# Substitutions in a minibinder against an ATP-binding cassette domain-containing protein

The target is an ATP-binding cassette domain-containing protein.

Target sequence: MTKTLAVSGITRSFRGVKALVGVDLTVTSGAVLGLIGPNGAGKSTLVNIISGYDRPDTGTVTMDGVDVTRTDARTKARNGLARTFQHGHTYHGLSVRENIEVAALGTGRRRAEARRRATELMERLGIADRANQLAAALPHGTERRLGVARALAIEPRYLLLDEPAAGLNEGEIGEFGDVVRSIAAEGTGVLLIDHNIRLIMAVCDTIHVVVQGKSFLEGTPETVQRSEALAEAYLGRSGRAHDAA

Starting binder sequence: SVEEEMEEKRDKIVELIDEIEEGKEVDEEDDGQGADIARILLKNKKKGLIDDKQVKFIIQEQLALMDDEEKLKILDQMIEKLKDAREGRFRRR

Modelled complex:
């Protein structure tokens, strides 16, 4: 049975402002789903709802067939959902190794296993040469890789990557893209949110587009690149859609 | 409440770390999640790399995946190992 993290019919309003007006998407185990859309399209609200930091007004969130719509972020994390944040959630006063090791210990691992897991993740994310550096001393791109390593330490079934490539140069983006593909190849379902279109097109199996709080288009990178309707939406023709509504 | 009890235990851990003399450690031969977490926190707090607020935040996040019964058990283990370190029952490294 294929395992999924899915949202269906998600809506959310804040004091009458409709942030989401109907979103359906599915993250499949072992695949990378990209989430893109114009600024203000509702991507952050959707990620907060999926991860349990906000609740939808209507609609459902389902993880491997279980309705988790109203469970909080801690409960979702216990059930295998990990999330990174734009501002990295690393312990600045701990070393790179310690940051990952404590996350691995938090899953109940013995000390030796936690050390092995930390070493594996540092090598995988290309940060092993900085193992003894404090997180406070890391360049932003390296700190984001550390955040991913910490999220992976809990061995999630689903991983939400929130703008993980921000601040990376072209070579670093390529290397990070390879890491994302390897995470998915091991069976993790990945939701990737990033403004770097090159990264999105290179690593995603499927891309889901949200415009004005609603699911707009979903397809392969090639399909999305060729979409005339999407190009119109990004070029500011939303004024025409707004006027027609 | 359980949340209040956990906060009291986190406060106790901070107090114990402050009371421990520089150079004392949680015994390296102790195996246990609480001992391992306490060892890392004590080391870095005494080096001035993390403060009391960060100690409590790290504890809260490290236990996030546990139910309340297990959280209280690990917090008690941390307290026990830090008391042992304070009393000097462990070899210094």
């Amino acid at each position: 049975m294929t395992k999924t993290l899915a949202v269906s019919g998600i809506t959310r309003s804040f004091r009458g402002v409709k942030a989401l007006v109907g979103v359906d998407l599915t993250v499949t185990s072992g695949a990378v789903l990209g989430l893109i859309g114009p600024n203000g399209a509702g991507k952050s609200t959707l990620v907060n709802i999926i991860s349990g930091y906000d609740r939808p007004d209507t609609g459902t969130v389902t993880m491997d067939g279980v309705d988790v719509t109203r469970t909080d972020a801690r409960t979702k994390a216990r059930n295998g959902l990990a999330r990174t944040f734009q501002h990295g959630h690393t312990y600045h006063g701990l070393s790179v190794r310690e940051n990952i090791e404590v996350a691995a210990l938090g899953t109940g691992r013995r000390r030796a296993e936690a050390r092995r897991r930390a070493t594996e993740l540092m090598e995988r994310l290309g940060i092993a040469d900085r193992a003894n550096q404090l997180a406070a001393a890391l360049p932003h791109g390296t700190e984001r890789r550390l955040g991913v390593a910490r999220a992976l330490a809990i061995e999630p079934r689903y991983l939400l990557l929130d703008e993980p490539a921000a601040g990376l140069n072209e070579g670093e983006i390529g290397e990070f893209g390879d890491v994302v593909r390897s995470i998915a190849a091991e069976g993790t379902g990945v939701l990737l949110i990033d403004h770097n279109i090159r990264l999105i097109m290179a690593v995603c199996d499927t891309i889901h587009v949200v415009v004005q709080g609603k699911s707009f288009l979903e397809g392969t990178p090639e399909t999305v690149q060729r979409s005339e309707a999407l190009a119109e939406a990004y070029l500011g023709r939303s004024g025409r859609a707004h006027d027609a509504a | 409440s359980v949340e209040e009890e956990m906060e009291e235990k986190r406060d106790k851990i901070v107090e114990l770390i402050d009371e421990i003399e520089e150079g004392k450690e949680v015994d390296e031969e102790d195996d246990g999640q609480g001992a391992d977490i306490a060892r890392i926190l004590l080391k870095n707090k005494k080096k001035g790399l993390i403060d009391d607020k960060q100690v409590k935040f790290i504890i809260q996040e490290q236990l996030a995946l546990m139910d309340d019964e297990e959280k209280l058990k690990i917090l008690d283990q941390m307290i026990e190992k830090l008391k042992d370190a304070r009393e000097g029952r462990f070899r210094r490294r």

All structures and binding outcomes described here are computed from models of the binder–target complex, not measured.

## p.Glu61Tyr

After p.Glu61Tyr, the binder is predicted to hold the target far more loosely than the reference (the best design so far, here the starting sequence). Glu61, in the binder's third helix, hydrogen-bonds to the target's Tyr91 and lies against it. With tyrosine, no reliable binding arrangement emerges, perhaps because a rigid ring cannot fit where the flexible glutamate does. Glu61 stays.

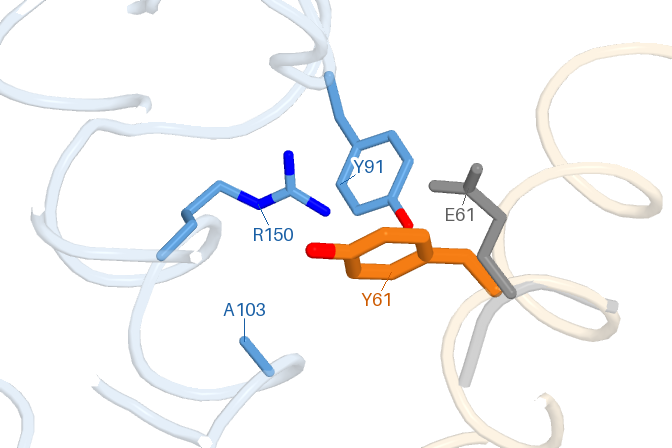
The p.Glu61Tyr variant laid onto the reference pose, with the old side chain in gray, the new one in orange and the target's Tyr91, Ala103 and Arg150 in blue. In every panel, a dashed line is a polar contact in that particular model; the discussion ignores those that don't recur across predictions.

## p.Asp30Gln

The p.Asp30Gln variant is about equal to the reference in predicted binding. The binder's loop residue Asp30 only grazes the target's Arg111, and the neutral glutamine finds no lasting partner. This peripheral charge appears to contribute little, and the reference is unchanged.

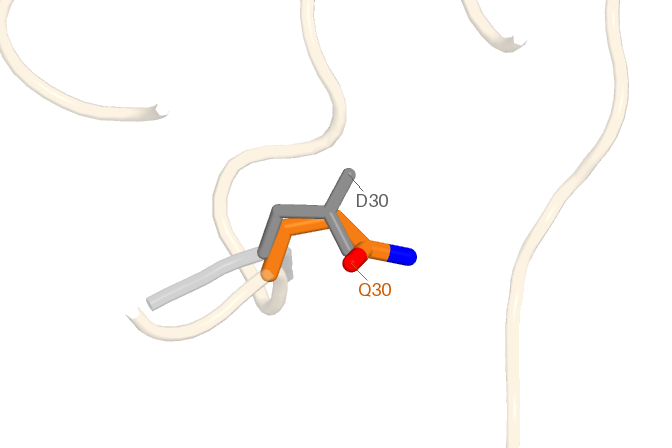
The p.Asp30Gln substitution, with no target residue close enough to be drawn.

## p.Asp67Ser

The computed affinity of the p.Asp67Ser variant seems much the same as that of the reference. Asp67, in a binder loop, brushes the target's Arg78, whereas the smaller serine makes no consistent contact. The binder also loses the Asp36 salt bridge to target Arg111 and the Leu65 backbone hydrogen bond to Arg78, at no evident net cost. The substitution is not adopted.

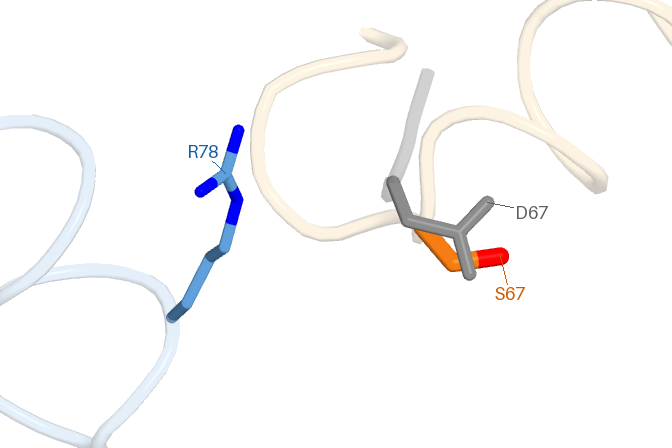
The p.Asp67Ser substitution beside target Arg78.

## p.Asn44Gln

With p.Asn44Gln, the modeled binder grips the target much more loosely than the reference does. Asn44, in the binder's second helix, rests on the target's Leu94 and hydrogen-bonds to Glu98. Glutamine offers the same amide one methylene further out, yet the variant cannot be placed on the target with confidence. The site probably demands a particular reach, and asparagine is kept.

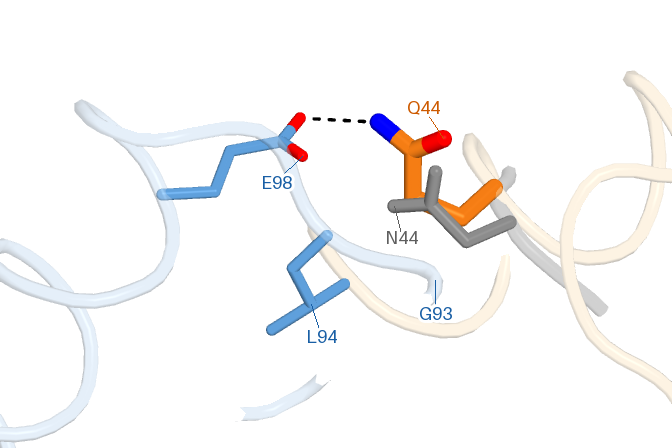
The p.Asn44Gln substitution with target Gly93, Leu94 and Glu98.

## p.Ala64Ser

The p.Ala64Ser variant is predicted to be a stronger binder than the reference. Position 64, in the binder's third helix, makes only glancing contact with the target's Arg74, as either alanine or serine. A hydroxyl may suit this polar neighborhood, but the contacts do not explain the gain, and the salt bridge from binder Asp36 to target Arg111 even disappears. This variant becomes the reference.

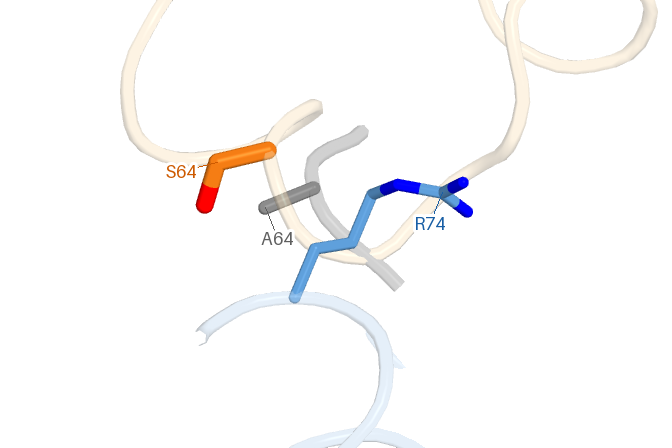
The p.Ala64Ser substitution beside target Arg74.

## p.Ile58Leu

For p.Ile58Leu, affinity appears far lower than that of the reference in the prediction. Ile58, in the binder's third helix, nestles against the target's Tyr91 and Leu94, while the leucine variant yields no dependable complex. The side chains are equally large and similarly hydrophobic but branch at different carbons, which suggests that this patch selects for shape. Isoleucine remains.

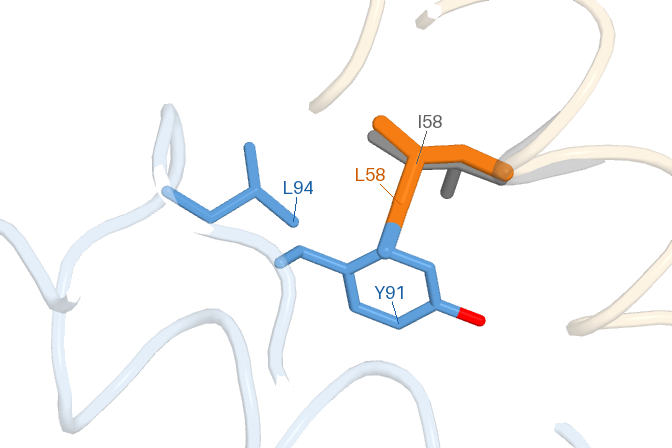
The p.Ile58Leu substitution with target Tyr91 and Leu94.

## p.Glu70Gln

After p.Glu70Gln, the binder is expected to hold the target about as tightly as the reference does. Neither the acid nor the amide at this position in the binder's fourth helix engages the target persistently, so the charge is probably unimportant. The backbone hydrogen bond from binder Leu65 to target Arg78 again drops out without apparent penalty. The reference stands.

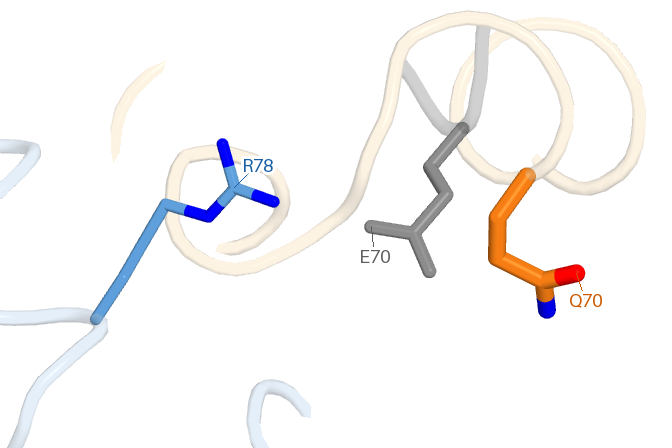
The p.Glu70Gln substitution with target Arg78.

## p.Ile40Glu

The p.Ile40Glu variant is a far weaker binder than the reference, according to the model. From the binder's second helix, Ile40 covers the target's Leu94, Glu98 and Val102. No credible pose is found with glutamate, which would presumably bury a charge against nonpolar side chains while facing the like charge of Glu98. The substitution is discarded.

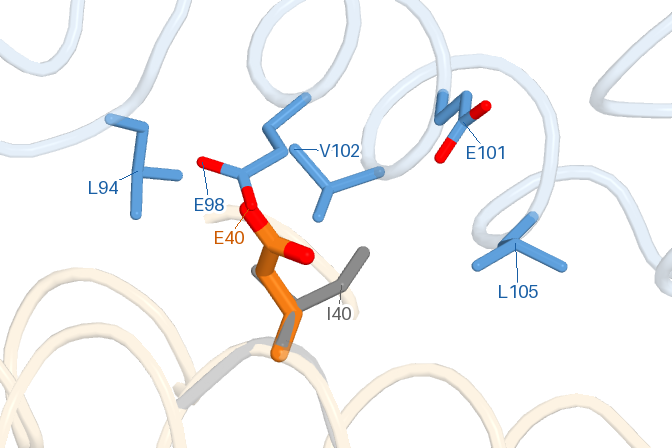
The p.Ile40Glu variant laid onto the reference pose, with target Leu94, Glu98, Glu101, Val102 and Leu105.

## p.Leu49Val

The predicted affinity of p.Leu49Val falls well below that of the reference, a large loss. The binder's loop residue Leu49 spans the target's Gly93 and Leu134, but the shorter valine reaches only Leu134. Elsewhere, binder Gln62 loses its hydrogen bond to the target's Ala103 backbone, and binder Met66 leaves target Gly106 while gaining a backbone hydrogen bond to Arg74. An imperfect fit in this loop may shift the wider interface. Leucine is retained.

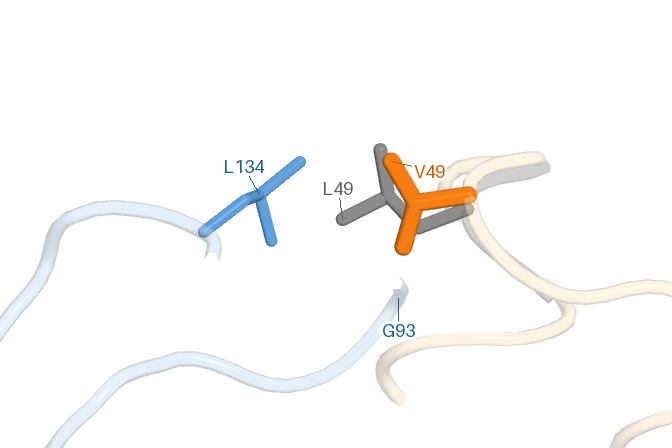
The p.Leu49Val substitution with target Gly93 and Leu134.

## p.Asp31Met

With p.Asp31Met, the computed hold on the target is looser than that of the reference. Asp31, in a binder loop, forms a salt bridge with the target's Arg110. Methionine can lie along the arginine but cannot complement its charge, which plausibly accounts for the decline, although binder Met66 also loses touch with target Gly106. Aspartate stays.

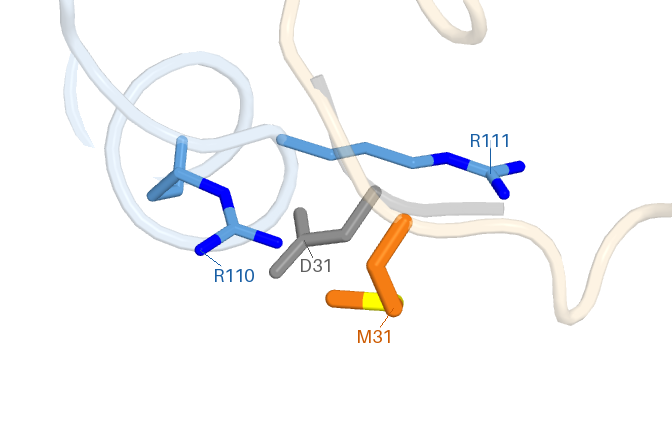
The p.Asp31Met substitution with target Arg110 and Arg111.

## p.Glu28Ser

The p.Glu28Ser variant is essentially no different from the reference in modeled binding. In the reference, this binder loop position hydrogen-bonds to the target's Arg111 through its own backbone, and serine preserves that bond. A main-chain contact can survive a change of side chain, which likely explains the tolerance. The substitution is not carried forward.

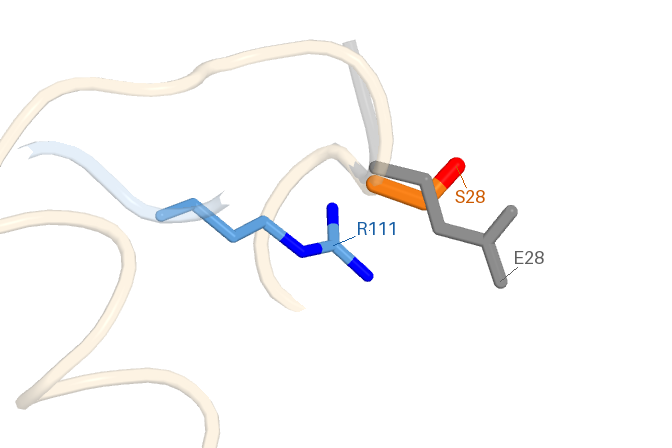
The p.Glu28Ser substitution beside target Arg111.

## p.Leu49Met

Seemingly, the p.Leu49Met variant has a lower predicted affinity than the reference. Unlike valine, methionine reaches both Gly93 and Leu134 of the target, which may be why the penalty is smaller. Binder Ser64 and Met66 gain backbone hydrogen bonds to target Arg74 and Arg78, respectively, but Met66 again leaves Gly106. The site appears to favor leucine's combination of reach and branched shape, and leucine is kept.

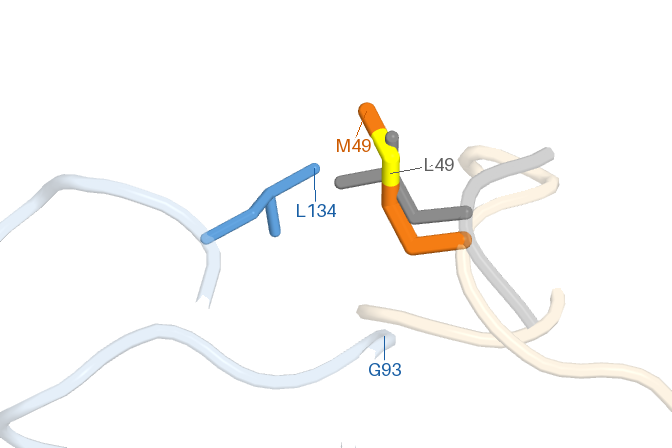
The p.Leu49Met substitution with target Gly93 and Leu134.

## p.Met66Leu

After p.Met66Leu, the binder is predicted to hold the target more tightly than the reference does. Met66, in the loop following the binder's third helix, lies on the target's Gly106. Leucine instead settles against Thr107 and makes a backbone hydrogen bond to Arg74. Further away, binder Ile40 gains contact with target Glu101, and binder Asp36 recovers its salt bridge to Arg111, though it also nears the like-charged Glu101. The less flexible side chain may seat the binder more snugly. This variant is the new reference, carrying Ser64 and Leu66.

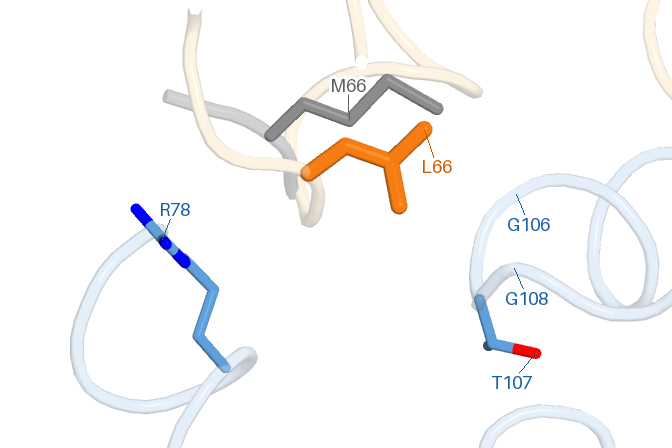
The p.Met66Leu substitution with target Arg78, Gly106, Thr107 and Gly108.

## p.Asn44Lys

The p.Asn44Lys variant is expected to be a much weaker binder than the reference. Lysine still touches the target's Leu94 and replaces the hydrogen bond to Glu98 with a salt bridge. However, binder Gln33 parts from target Gly108, binder Ile40 parts from Glu98, and binder Asp36 is no longer near Glu101. Together with the glutamine result, this suggests that a longer side chain disturbs the seating of the second helix, even when its charge is complementary. Asn44 remains.

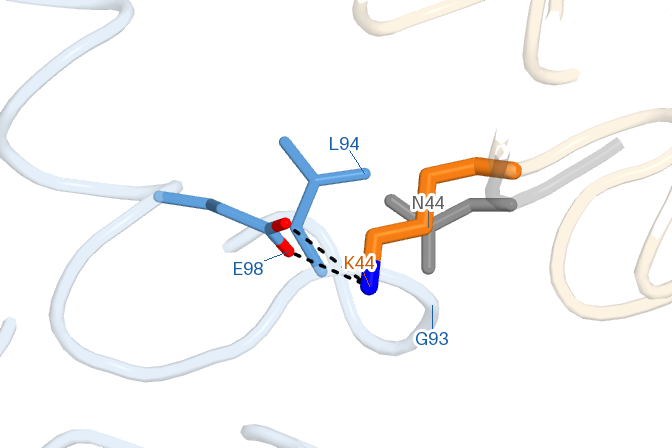
The p.Asn44Lys substitution with target Gly93, Leu94 and Glu98.

## p.Leu65Ile

The modeled affinity of p.Leu65Ile appears about the same as that of the reference. The binder's loop residue Leu65 sits against the target's Ala77, Arg78 and Ile154. Isoleucine keeps Ala77 and the backbone hydrogen bond to Arg78, but trades the other packing for Thr107, while binder Ile40 loses contact with target Glu101. This region seems able to accommodate either branching pattern, unlike the patch beneath binder Ile58. The reference is unchanged.

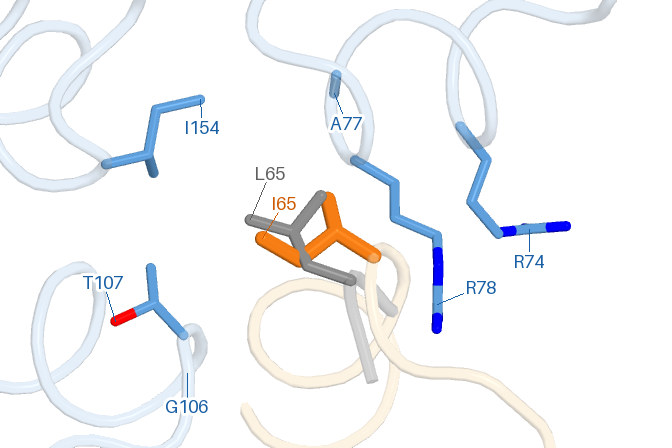
The p.Leu65Ile substitution with target Arg74, Ala77, Arg78, Gly106, Thr107 and Ile154.

## p.Gln62Glu

With p.Gln62Glu, the binder's predicted grip on the target is tighter than that of the reference. Gln62, in the binder's third helix, lies against the target's Tyr91 and Val102 and hydrogen-bonds to Tyr91 and the Ala103 backbone. Glutamate preserves all of this and adds a salt bridge to Arg150, although binder Glu61 loses its hydrogen bond to Tyr91. The gain probably comes from adding a complementary charge without altering length or shape. The variant becomes the reference, with Glu62 joining Ser64 and Leu66.

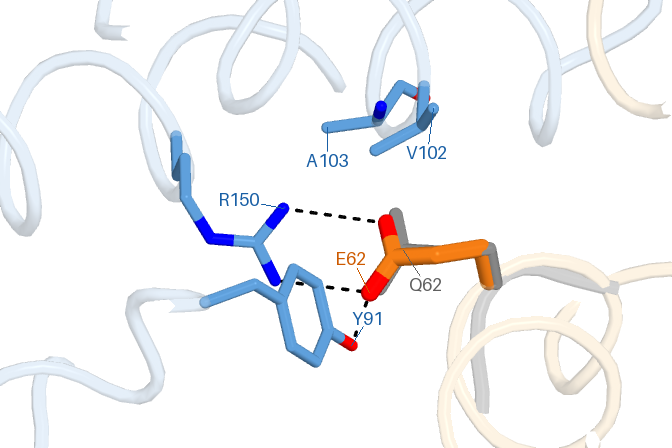
The p.Gln62Glu substitution with target Tyr91, Val102, Ala103 and Arg150.

## p.Asp36His

The p.Asp36His variant roughly matches the reference in computed binding. Asp36, in the binder's second helix, pairs with the target's Arg111 but lies close to the like-charged Glu101. Histidine gives up the salt bridge, hydrogen-bonds to Glu101 and keeps the packing against Leu105 and Arg111. Binder Asp31 gains a hydrogen bond to the target's Ala112 backbone and binder Gln33 gains packing on Leu105, while binder Ile40 leaves Glu101. These changes apparently cancel, and aspartate stays.

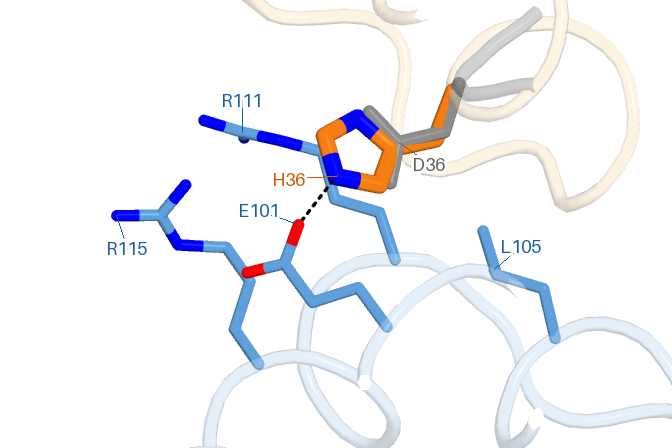
The p.Asp36His substitution with target Glu101, Leu105, Arg111 and Arg115.

## p.Glu62Asp

Compared with the reference, p.Glu62Asp shows a far lower predicted affinity. Aspartate retains glutamate's contacts with the target's Tyr91, Val102, Ala103 and Arg150, so the local partners do not explain the drop. Elsewhere, binder Asp31 loses its main-chain hydrogen bond to target Arg111 as binder Asp36 gains a bond to that backbone, and both Asp36 and Ile40 withdraw from target Glu101. The shorter side chain may reach its partners only by pulling the binder out of position. Glutamate is retained.

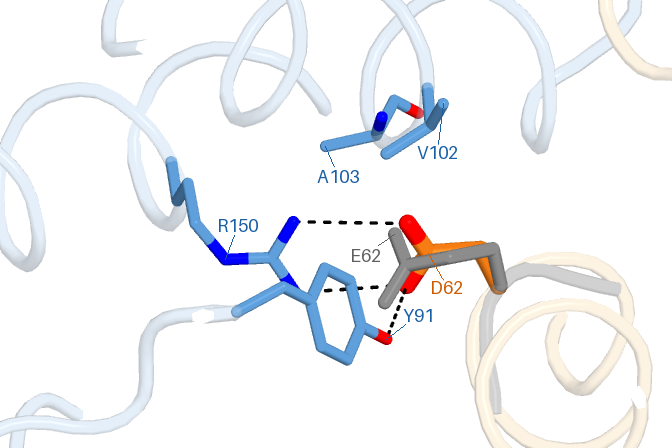
The p.Glu62Asp substitution with target Tyr91, Val102, Ala103 and Arg150.

## The resulting design

The best design combines p.Ala64Ser, p.Met66Leu and p.Gln62Glu. It is predicted to bind far more strongly than the starting sequence, and its interface is modeled with confidence.

Final binder sequence: SVEEEMEEKRDKIVELIDEIEEGKEVDEEDDGQGADIARILLKNKKKGLIDDKQVKFIIQEELSLLDDEEKLKILDQMIEKLKDAREGRFRRR

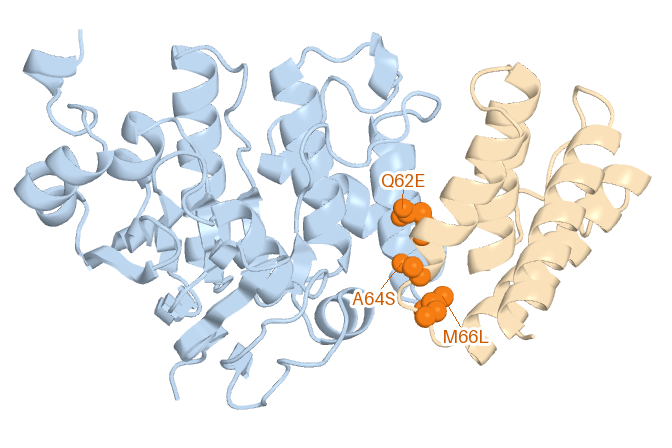
The whole final complex, with the target in pale blue, the binder in pale orange and the side chains that differ from the start as orange spheres.

## What the predictions favor against this target

The predictions favor closely fitted hydrophobic side chains over the target surface formed by Tyr91, Gly93, Leu94, Val102 and Leu134, namely binder Ile40, Leu49 and Ile58. In the binder loop following the third helix, they prefer leucine to methionine at position 66, which lies on target Gly106 and Thr107 in the final complex, and accept leucine or isoleucine at 65. Serine is preferred to alanine at 64, for reasons that remain unclear.

Polar contacts appear to need the appropriate length as well as the appropriate chemistry. The models favor a short amide at binder position 44 facing target Glu98, glutamate at 62 reaching target Tyr91, Ala103 and Arg150, and an acid at 31 opposite target Arg110. Binder positions 28, 30, 36, 67 and 70 tolerate the substitutions tried.

The changes to avoid in the binder are an acid at 40, a longer side chain at 44, a shorter acid at 62, a bulky ring at 61, loss of the charge at 31, and reshaping of the hydrophobic side chains at 49 and 58. At the center of this interface, even a conservative substitution can carry a large predicted cost, and an added salt bridge seems to help only when the surrounding fit is preserved.